Mutations in an antibody Fv designed against BlsA

The target was BlsA from Corynebacterium jeikeium: MVTKWIQNLSQSDLALLKNFVVQSGNIKSLSAQYSVSYPTMRARLDTLIEKIKIGDEEPDTFIAQLQAYAIDRKVPSQFVQEIAEIYYTRKE

The starting Fv, with its heavy (HC) and light (LC) chains each numbered sequentially, was: VH: EVKLLESGGGLVQPGGSLKLSCAASGFTFNKFRMNWVRQAPGKGLEWIGEINADGSTTNYTPSLKDKFIISRDNAKNTLYLQMIKVRSEDTALYYCVRARSVFKTILSWGQGTLVTVSA VL: QAVVTQESALTTSPGETVTLTCRSSTGAVTYDNYVNWVQEKPDHLFTGLIGGTTFRLPGVPARFSGSLIGDKAALTITGAQTEDEAIYFCALAYRSVSVFGGGTKLTVL

Here is the predicted structure of the unmutated complex.
Amino acid sequence: MVTKWIQNLSQSDLALLKNFVVQSGNIKSLSAQYSVSYPTMRARLDTLIEKIKIGDEEPDTFIAQLQAYAIDRKVPSQFVQEIAEIYYTRKE
Amino acid sequence: EVKLLESGGGLVQPGGSLKLSCAASGFTFNKFRMNWVRQAPGKGLEWIGEINADGSTTNYTPSLKDKFIISRDNAKNTLYLQMIKVRSEDTALYYCVRARSVFKTILSWGQGTLVTVSA
Amino acid sequence: QAVVTQESALTTSPGETVTLTCRSSTGAVTYDNYVNWVQEKPDHLFTGLIGGTTFRLPGVPARFSGSLIGDKAALTITGAQTEDEAIYFCALAYRSVSVFGGGTKLTVL
């Protein structure tokens, strides 16, 4: 049984999480490992953190995955909310 | 039928403590964000705080966070508000409010329970 | 802390279109503020109308609509009815905090 917040993470998200822990939270070392700038790595970690927090707060797996997808694709929240409300209305 | 029934209000002296309850029925309680909102006599609405579906995260209006503790018991379908060292300005109707976990749409209101703080 | 501002009172007539607004002290209202509109009738009877800025809740009459107009959130009642006389509150979410506006008393004469 996989923890809810893990289920919302892609394979690349999980690799980043693992590498962050292996590097003992050293973002400079992590950015060097990925051959990116420190600000780029900071932004990727912030995105990962946002997805983890969604997994902790949203009990519905479909809606949690939809929100995670929308974050990666920069989908306006209006569209995500409209889809979510249609989905919830259908389940009634 | 969705029902939210607050209880535990009443007369309390300044400096006292009071714990309010909200009994929920007619929906799957552990799927929803819950809120406490109050309305002082002749005043508008004041958001006190919220608690997420599994109870792991609470948030409060910053000026109120040391005065209130929000908790929930998902096995008993009950939301709680612990009031700490009440003052006269805490006299209000206290409402239990159900919201979606996604985007916090306000779905249902309880009828409120009156707390009166009087010396 | 953010302040949410509404008209204190508005008057309309049956059949007219009226628009209530909701302004944020922090800047333009966006969809990320998850605007809610709530109706209060006597005695302290609260009913949700609009969530997520534009989503009309089940059972809410079609004459109620929510939108963003310029920098503000708006609740529009198209063809107001006498039973729409009430106090209307908006609520805005700011990350971890929600804030209610002061409420608009709508009179329908």

Nothing was measured at the bench; all structures and effects on binding were model predictions.

The first mutant combined HC Phe103→His in CDR-H3, LC Tyr31→Thr in CDR-L1 and LC Gly51→Asn in the framework. The phenylalanine had rested against target Val80, Gln81 and Ala84, the tyrosine had hydrogen-bonded to target Gln78, and the glycine had made no steady contact. Binding was predicted to weaken. The Fv could not be placed reliably, and no single mutation could be blamed.

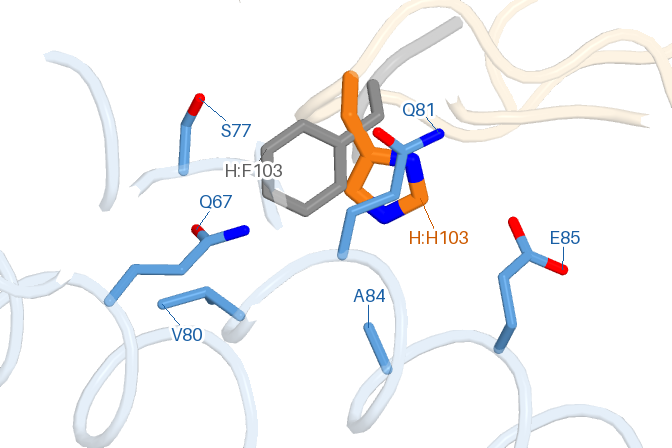
HC Phe103→His, with the old side chain gray, the new one orange and target residues, including Val80, Gln81 and Ala84, blue. Throughout, dashed lines are the polar contacts of just the one model drawn; the description keeps to bonds found in a majority of the models.

HC Phe103→Lys changed that same contact with target Val80, Gln81 and Ala84 on its own. The modelled interface deteriorated, so the starting design remained the running best. No dependable binding mode emerged; a charged amine probably suited this partly nonpolar helical surface poorly.

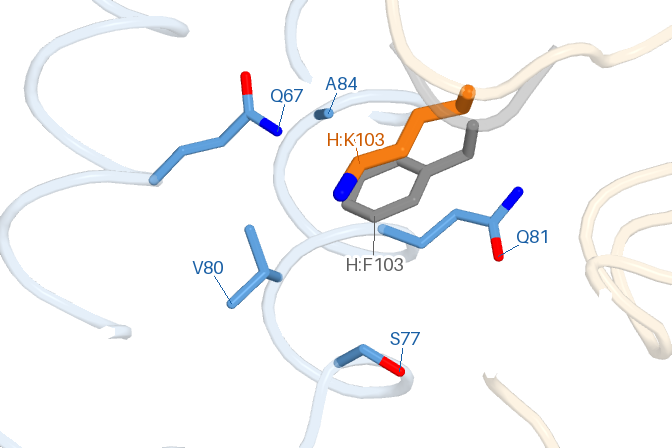
HC Phe103→Lys, laid onto the earlier design's pose, near target Val80, Gln81 and Ala84.

HC Val102→Thr altered the neighbouring CDR-H3 residue, which had lain against target Glu58. It was predicted to strengthen binding and became the running best. Threonine hydrogen-bonded to target Glu58 and Gln67 and packed against the latter. It resembles valine in shape, so the gain likely came from offering a hydroxyl to these polar neighbours.

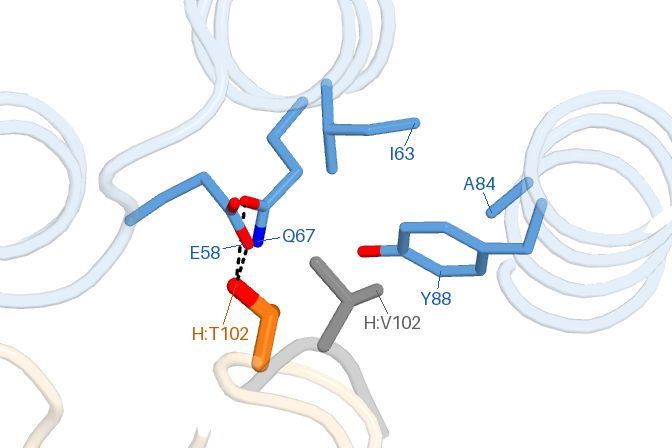
HC Val102→Thr beside target Glu58 and Gln67.

HC Thr105→Asn replaced a CDR-H3 residue that had hydrogen-bonded to target Glu85. Predicted binding was essentially unchanged, and the mutation was not kept. Asparagine only grazed the glutamate, suggesting that this particular hydrogen bond was dispensable.

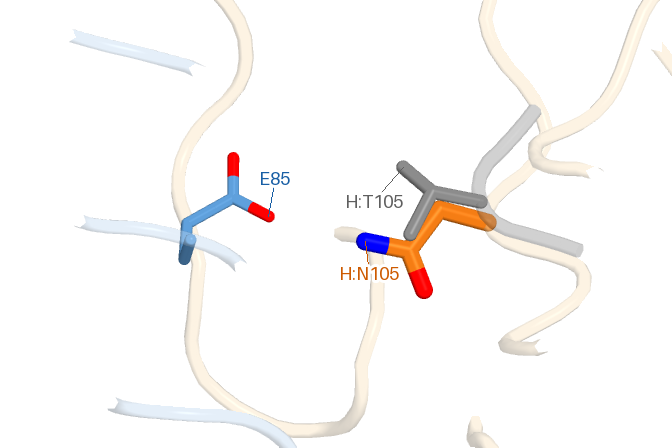
HC Thr105→Asn beside target Glu85.

The next mutant joined HC Ser56→Tyr in CDR-H2 with LC Tyr31→Asp and LC Tyr34→Ser in CDR-L1. The serine had brushed target Asp56, LC Tyr31 had engaged target Gln78 and Gln81, and LC Tyr34 had leaned on Gln81. The modelled interface deteriorated. HC Tyr56 and LC Ser34 found no steady partner and LC Asp31 scarcely reached Gln78, although LC Thr54 gained a hydrogen bond to it. Losing aromatic cover over the glutamines was a plausible cause.

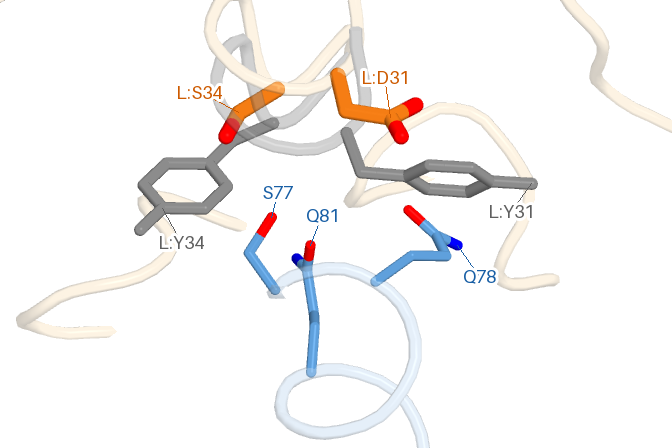
LC Tyr31→Asp and LC Tyr34→Ser near target Ser77, Gln78 and Gln81.

HC Phe103→Leu was paired with LC Gly52→Ser in CDR-L2. The phenylalanine had contacted target Gln67, Val80, Gln81 and Ala84, while the glycine had skimmed Gln81. The modelled interface improved greatly, and both mutations entered the running best. Leucine lay along target Gln81, Ala84, Glu85 and Tyr88, and serine hydrogen-bonded to Glu85. Nearby, HC Thr102 shifted its packing from target Gln67 to Glu57 and Glu58. A smaller hydrophobe may have fitted the helix better while the hydroxyl secured Glu85, but their contributions were not separated.

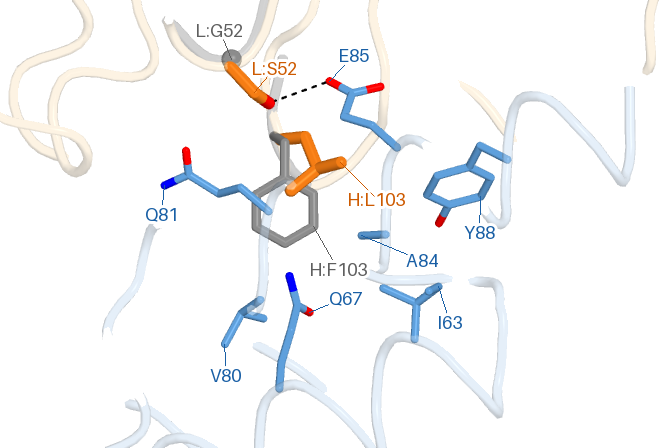
HC Phe103→Leu and LC Gly52→Ser with target Gln81, Ala84, Glu85 and Tyr88.

HC Asn52→Ile in CDR-H2, HC Ser101→Gly in CDR-H3 and LC Pro58→Leu in CDR-L2 came together. The asparagine had hydrogen-bonded to target Glu57, the serine had bonded to target Glu58 and rested on Pro59, and the proline had grazed target Thr89. This mutant was predicted to strengthen binding and became the running best. Isoleucine packed against target Asp56 and Glu57, while the glycine and leucine made only faint contact. The HC Thr102 backbone gained a hydrogen bond to target Glu58, perhaps because the adjacent glycine let the loop adjust.

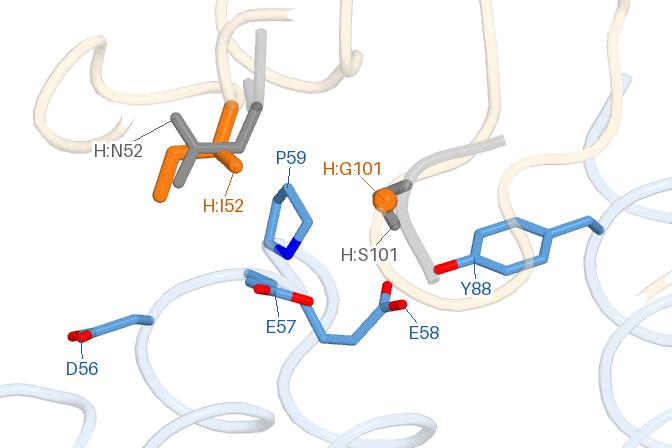
HC Ser101→Gly and HC Asn52→Ile near target Asp56, Glu57, Glu58 and Pro59.

Another mutant carried HC Arg100→Pro, LC Asp32→Gln and LC Leu58→Tyr. The CDR-H3 arginine had formed salt bridges with target Glu85 and Glu92 and lain against Tyr88. The CDR-L1 aspartate had hydrogen-bonded to target Ser77, and the leucine had brushed target Thr89. Binding was predicted to weaken sharply. Both LC positions kept their contacts and proline still met Tyr88, so the lost salt bridges were the likeliest cause, despite a new one between HC Arg98 and target Glu92.

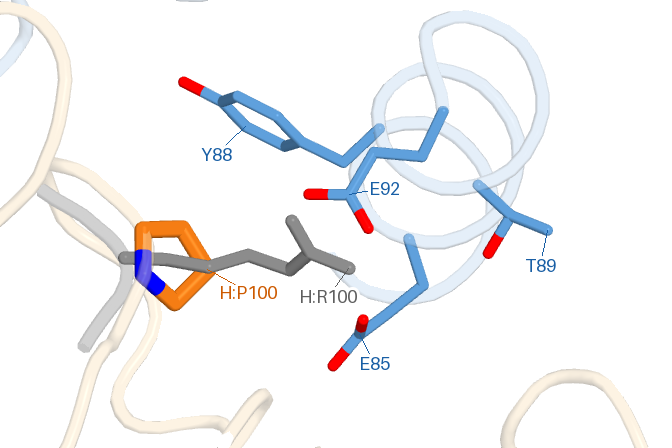
HC Arg100→Pro with target Glu85, Tyr88 and Glu92.

HC Gly101→Ile, HC Thr102→Asn and HC Leu103→Lys rewrote the middle of CDR-H3. The glycine had skimmed target residues 57 to 59, the threonine had bonded to target Glu58 and Gln67, and the leucine had lined the target helix from Gln81 to Tyr88. The modelled interface deteriorated severely. The resulting complex was too uncertain to interpret, though the outcome agreed with the earlier lysine at HC 103.

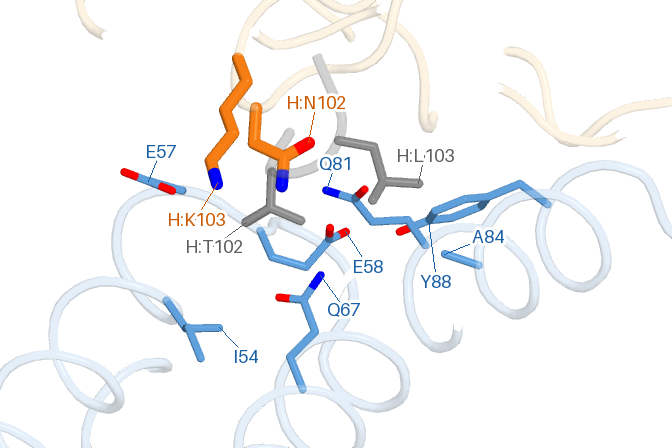
HC Thr102→Asn and HC Leu103→Lys near target Glu58, Gln67, Ala84 and Tyr88.

LC Gly51→Asp changed a framework residue that had only just reached target Glu85. A large weakening of binding was predicted. The model found no convincing placement for the Fv. A carboxylate here might have repelled the glutamate, or any added side chain might have crowded the site, which would also fit the earlier asparagine.

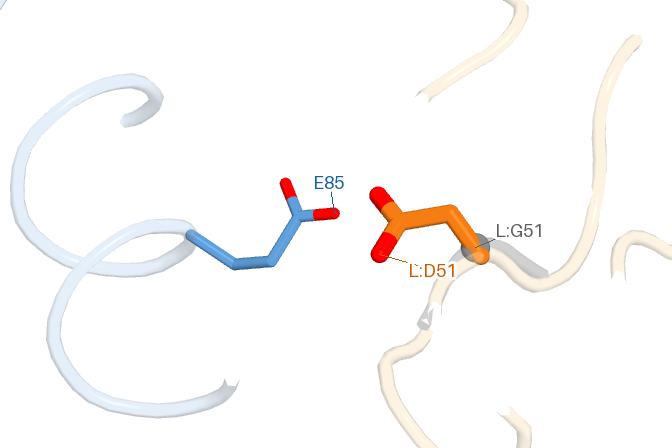
LC Gly51→Asp, laid onto the earlier design's pose, beside target Glu85.

HC Arg100→Gly and HC Leu103→Ile replaced the arginine bridging target Glu85 and Glu92 and the leucine lying against target Gln81, Ala84, Glu85 and Tyr88. The pair was predicted to weaken binding greatly. No trustworthy contacts could be read. Loss of positive charge was again a likely factor, although isoleucine's different branching may also have mattered.

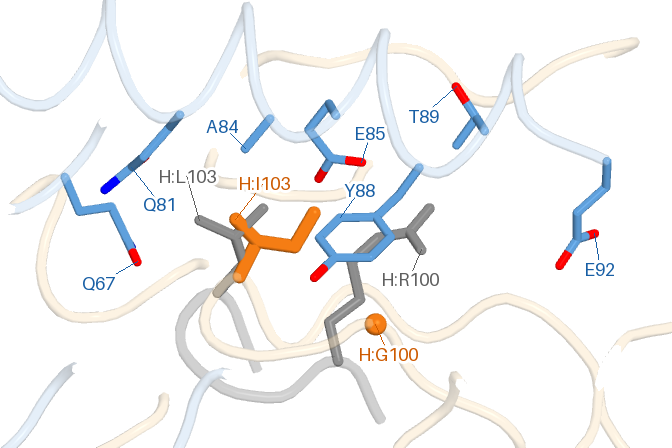
HC Leu103→Ile and HC Arg100→Gly with target Ala84, Glu85, Tyr88 and Glu92.

HC Gly101→Asn, HC Thr102→Asn and HC Leu103→His altered the CDR-H3 stretch that had touched target Glu58, Gln67 and the helix around Ala84. The modelled interface deteriorated markedly. The Fv's position was left unresolved. This stretch possibly needed a compact threonine followed by a nonpolar side chain, but the effects could not be disentangled.

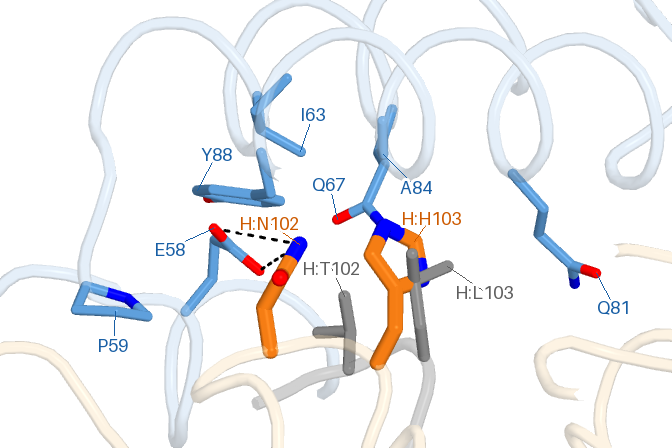
HC Thr102→Asn and HC Leu103→His near target Glu58, Gln67, Ala84 and Tyr88.

HC Ile52→His was combined with LC Tyr31→Phe. The isoleucine had covered target Asp56 and Glu57, while the tyrosine had rested on target Gln78 and made a backbone hydrogen bond to Gln81. The mutant was predicted to weaken binding. Phenylalanine preserved the tyrosine's contacts, whereas histidine retained only Glu57, and HC Lys31 gave way to HC Ala53 on target Pro59. That pointed tentatively to the HC mutation.

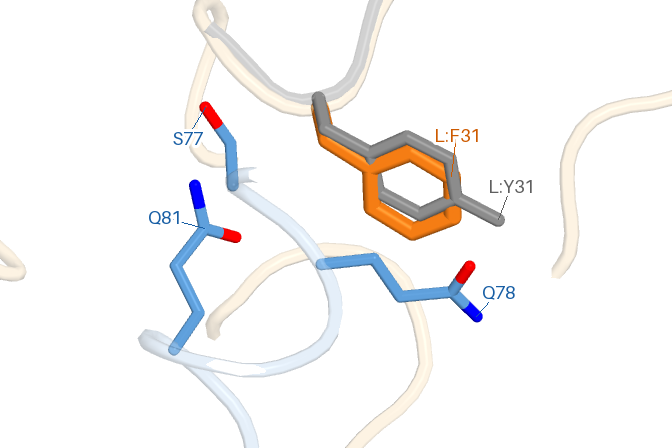
LC Tyr31→Phe beside target Ser77, Gln78 and Gln81.

LC Asp32→Ser shortened the residue that had hydrogen-bonded to target Ser77. The modelled interface held about level, and the running best kept its aspartate. Serine merely brushed target Ser77 and Gln81, so the original bond probably contributed little.

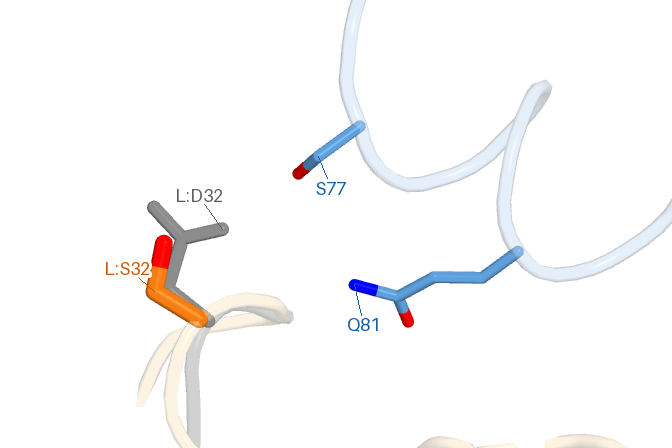
LC Asp32→Ser beside target Ser77 and Gln81.

HC Arg33→His in CDR-H1 accompanied LC Phe55→Ile in CDR-L2. The arginine had formed a salt bridge with target Glu57, and the phenylalanine had sat against target Glu85 and Ile86. Together they were predicted to weaken binding substantially. Histidine hydrogen-bonded to the Glu57 backbone instead, and isoleucine met target Glu82 and Glu85 but not Ile86. Both the lost charge pair and the lost hydrophobic contact could have contributed.

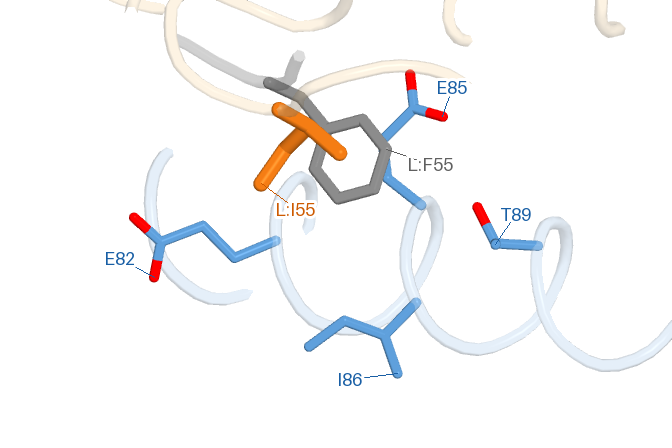
LC Phe55→Ile with target Glu82, Glu85 and Ile86.

HC Gly101→Glu, LC Asp32→Gly and LC Tyr34→Phe followed. The old residues had, respectively, grazed target Glu57 to Pro59, bonded to target Ser77 and leaned on target Gln81. The modelled interface deteriorated steeply. Glutamate packed against Pro59, glycine lost the Ser77 bond and phenylalanine stayed on Gln81. The salt bridge from HC Arg33 to target Glu57 also vanished, suggesting that added negative charge had disturbed this acidic stretch.

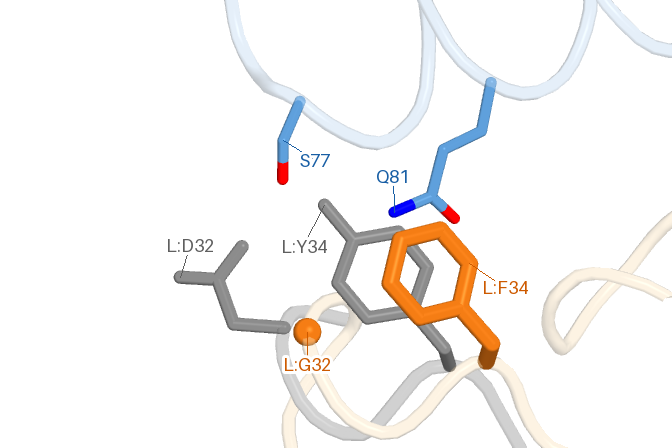
LC Tyr34→Phe and LC Asp32→Gly near target Ser77 and Gln81.

HC Thr105→Gly removed a side chain that had both hydrogen-bonded to and pressed against target Glu85. Predicted binding became far weaker. Glycine made no lasting contact, and the Fv adopted a different pose. Since asparagine had been tolerated in an earlier design, lost bulk or a looser loop seemed a likelier cause than the hydrogen bond alone.

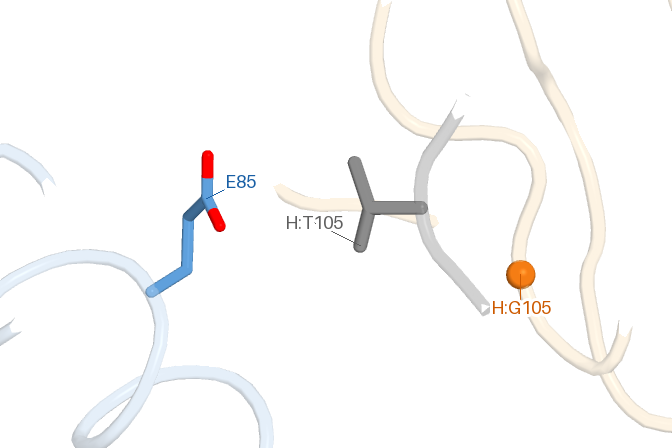
HC Thr105→Gly beside target Glu85.

HC Leu107→Val in CDR-H3 and LC Val35→Ala in CDR-L1 came with the reversion LC Ser52→Gly. The leucine had skimmed target Glu92, the valine had lacked a steady partner, and the serine had hydrogen-bonded to target Glu85. Binding was predicted to weaken. HC Val107 and LC Ala35 made no stable contact, and LC Gly52 only grazed target Gln81. This was consistent with a useful role for the serine, without isolating it.

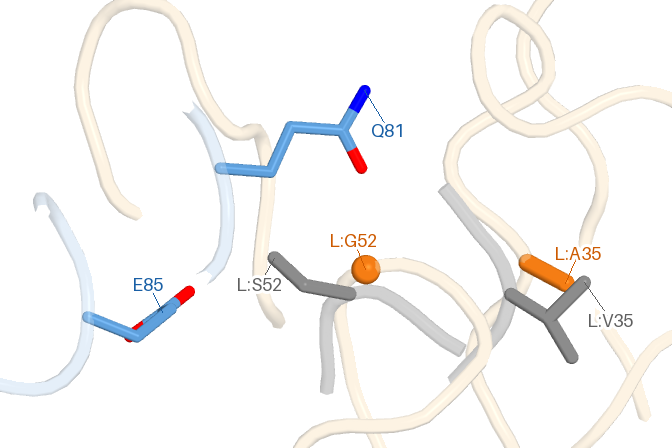
LC Ser52→Gly and LC Val35→Ala with target Gln81 and Glu85.

The best design overall carried HC Asn52→Ile, HC Ser101→Gly, HC Val102→Thr, HC Phe103→Leu, LC Gly52→Ser and LC Pro58→Leu. Its interface was modelled with confidence and was greatly improved over the start. Its sequence was: VH: EVKLLESGGGLVQPGGSLKLSCAASGFTFNKFRMNWVRQAPGKGLEWIGEIIADGSTTNYTPSLKDKFIISRDNAKNTLYLQMIKVRSEDTALYYCVRARGTLKTILSWGQGTLVTVSA VL: QAVVTQESALTTSPGETVTLTCRSSTGAVTYDNYVNWVQEKPDHLFTGLIGSTTFRLLGVPARFSGSLIGDKAALTITGAQTEDEAIYFCALAYRSVSVFGGGTKLTVL

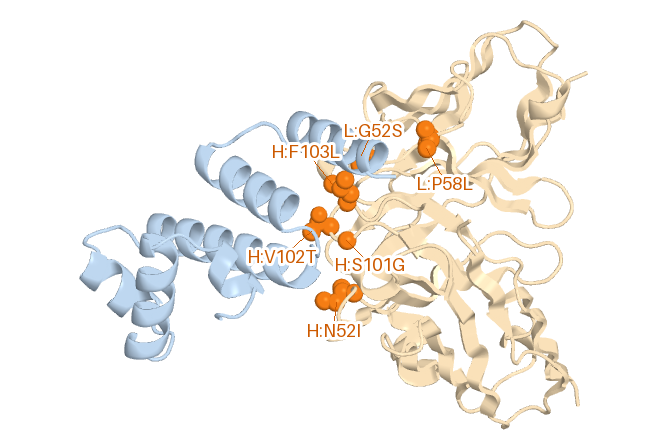
The whole final complex, with the target pale blue, the binder pale orange and side chains that differ from the start as orange spheres.

The predictions favored a binder that met this acidic surface with positive charges and hydroxyls. HC Arg33 paired with target Glu57, and HC Arg100 with target Glu85 and Glu92. Threonine at HC 102 served target Glu58 and Gln67, while HC Thr105 and LC Ser52 converged on Glu85. For packing, the favored design placed leucine at HC 103 along the target helix around Ala84, isoleucine at HC 52 against target Asp56 and Glu57, and aromatic rings at LC 31, 34 and 55 over target Gln78, Gln81 and Ile86. Many of these preferences rested on combined mutations.

The predictions disfavored replacing either arginine, putting lysine or histidine at HC 103, stripping the side chain from HC 105, and introducing larger or acidic residues at HC 101 or LC 51. They tolerated serine at LC 32 and asparagine at HC 105.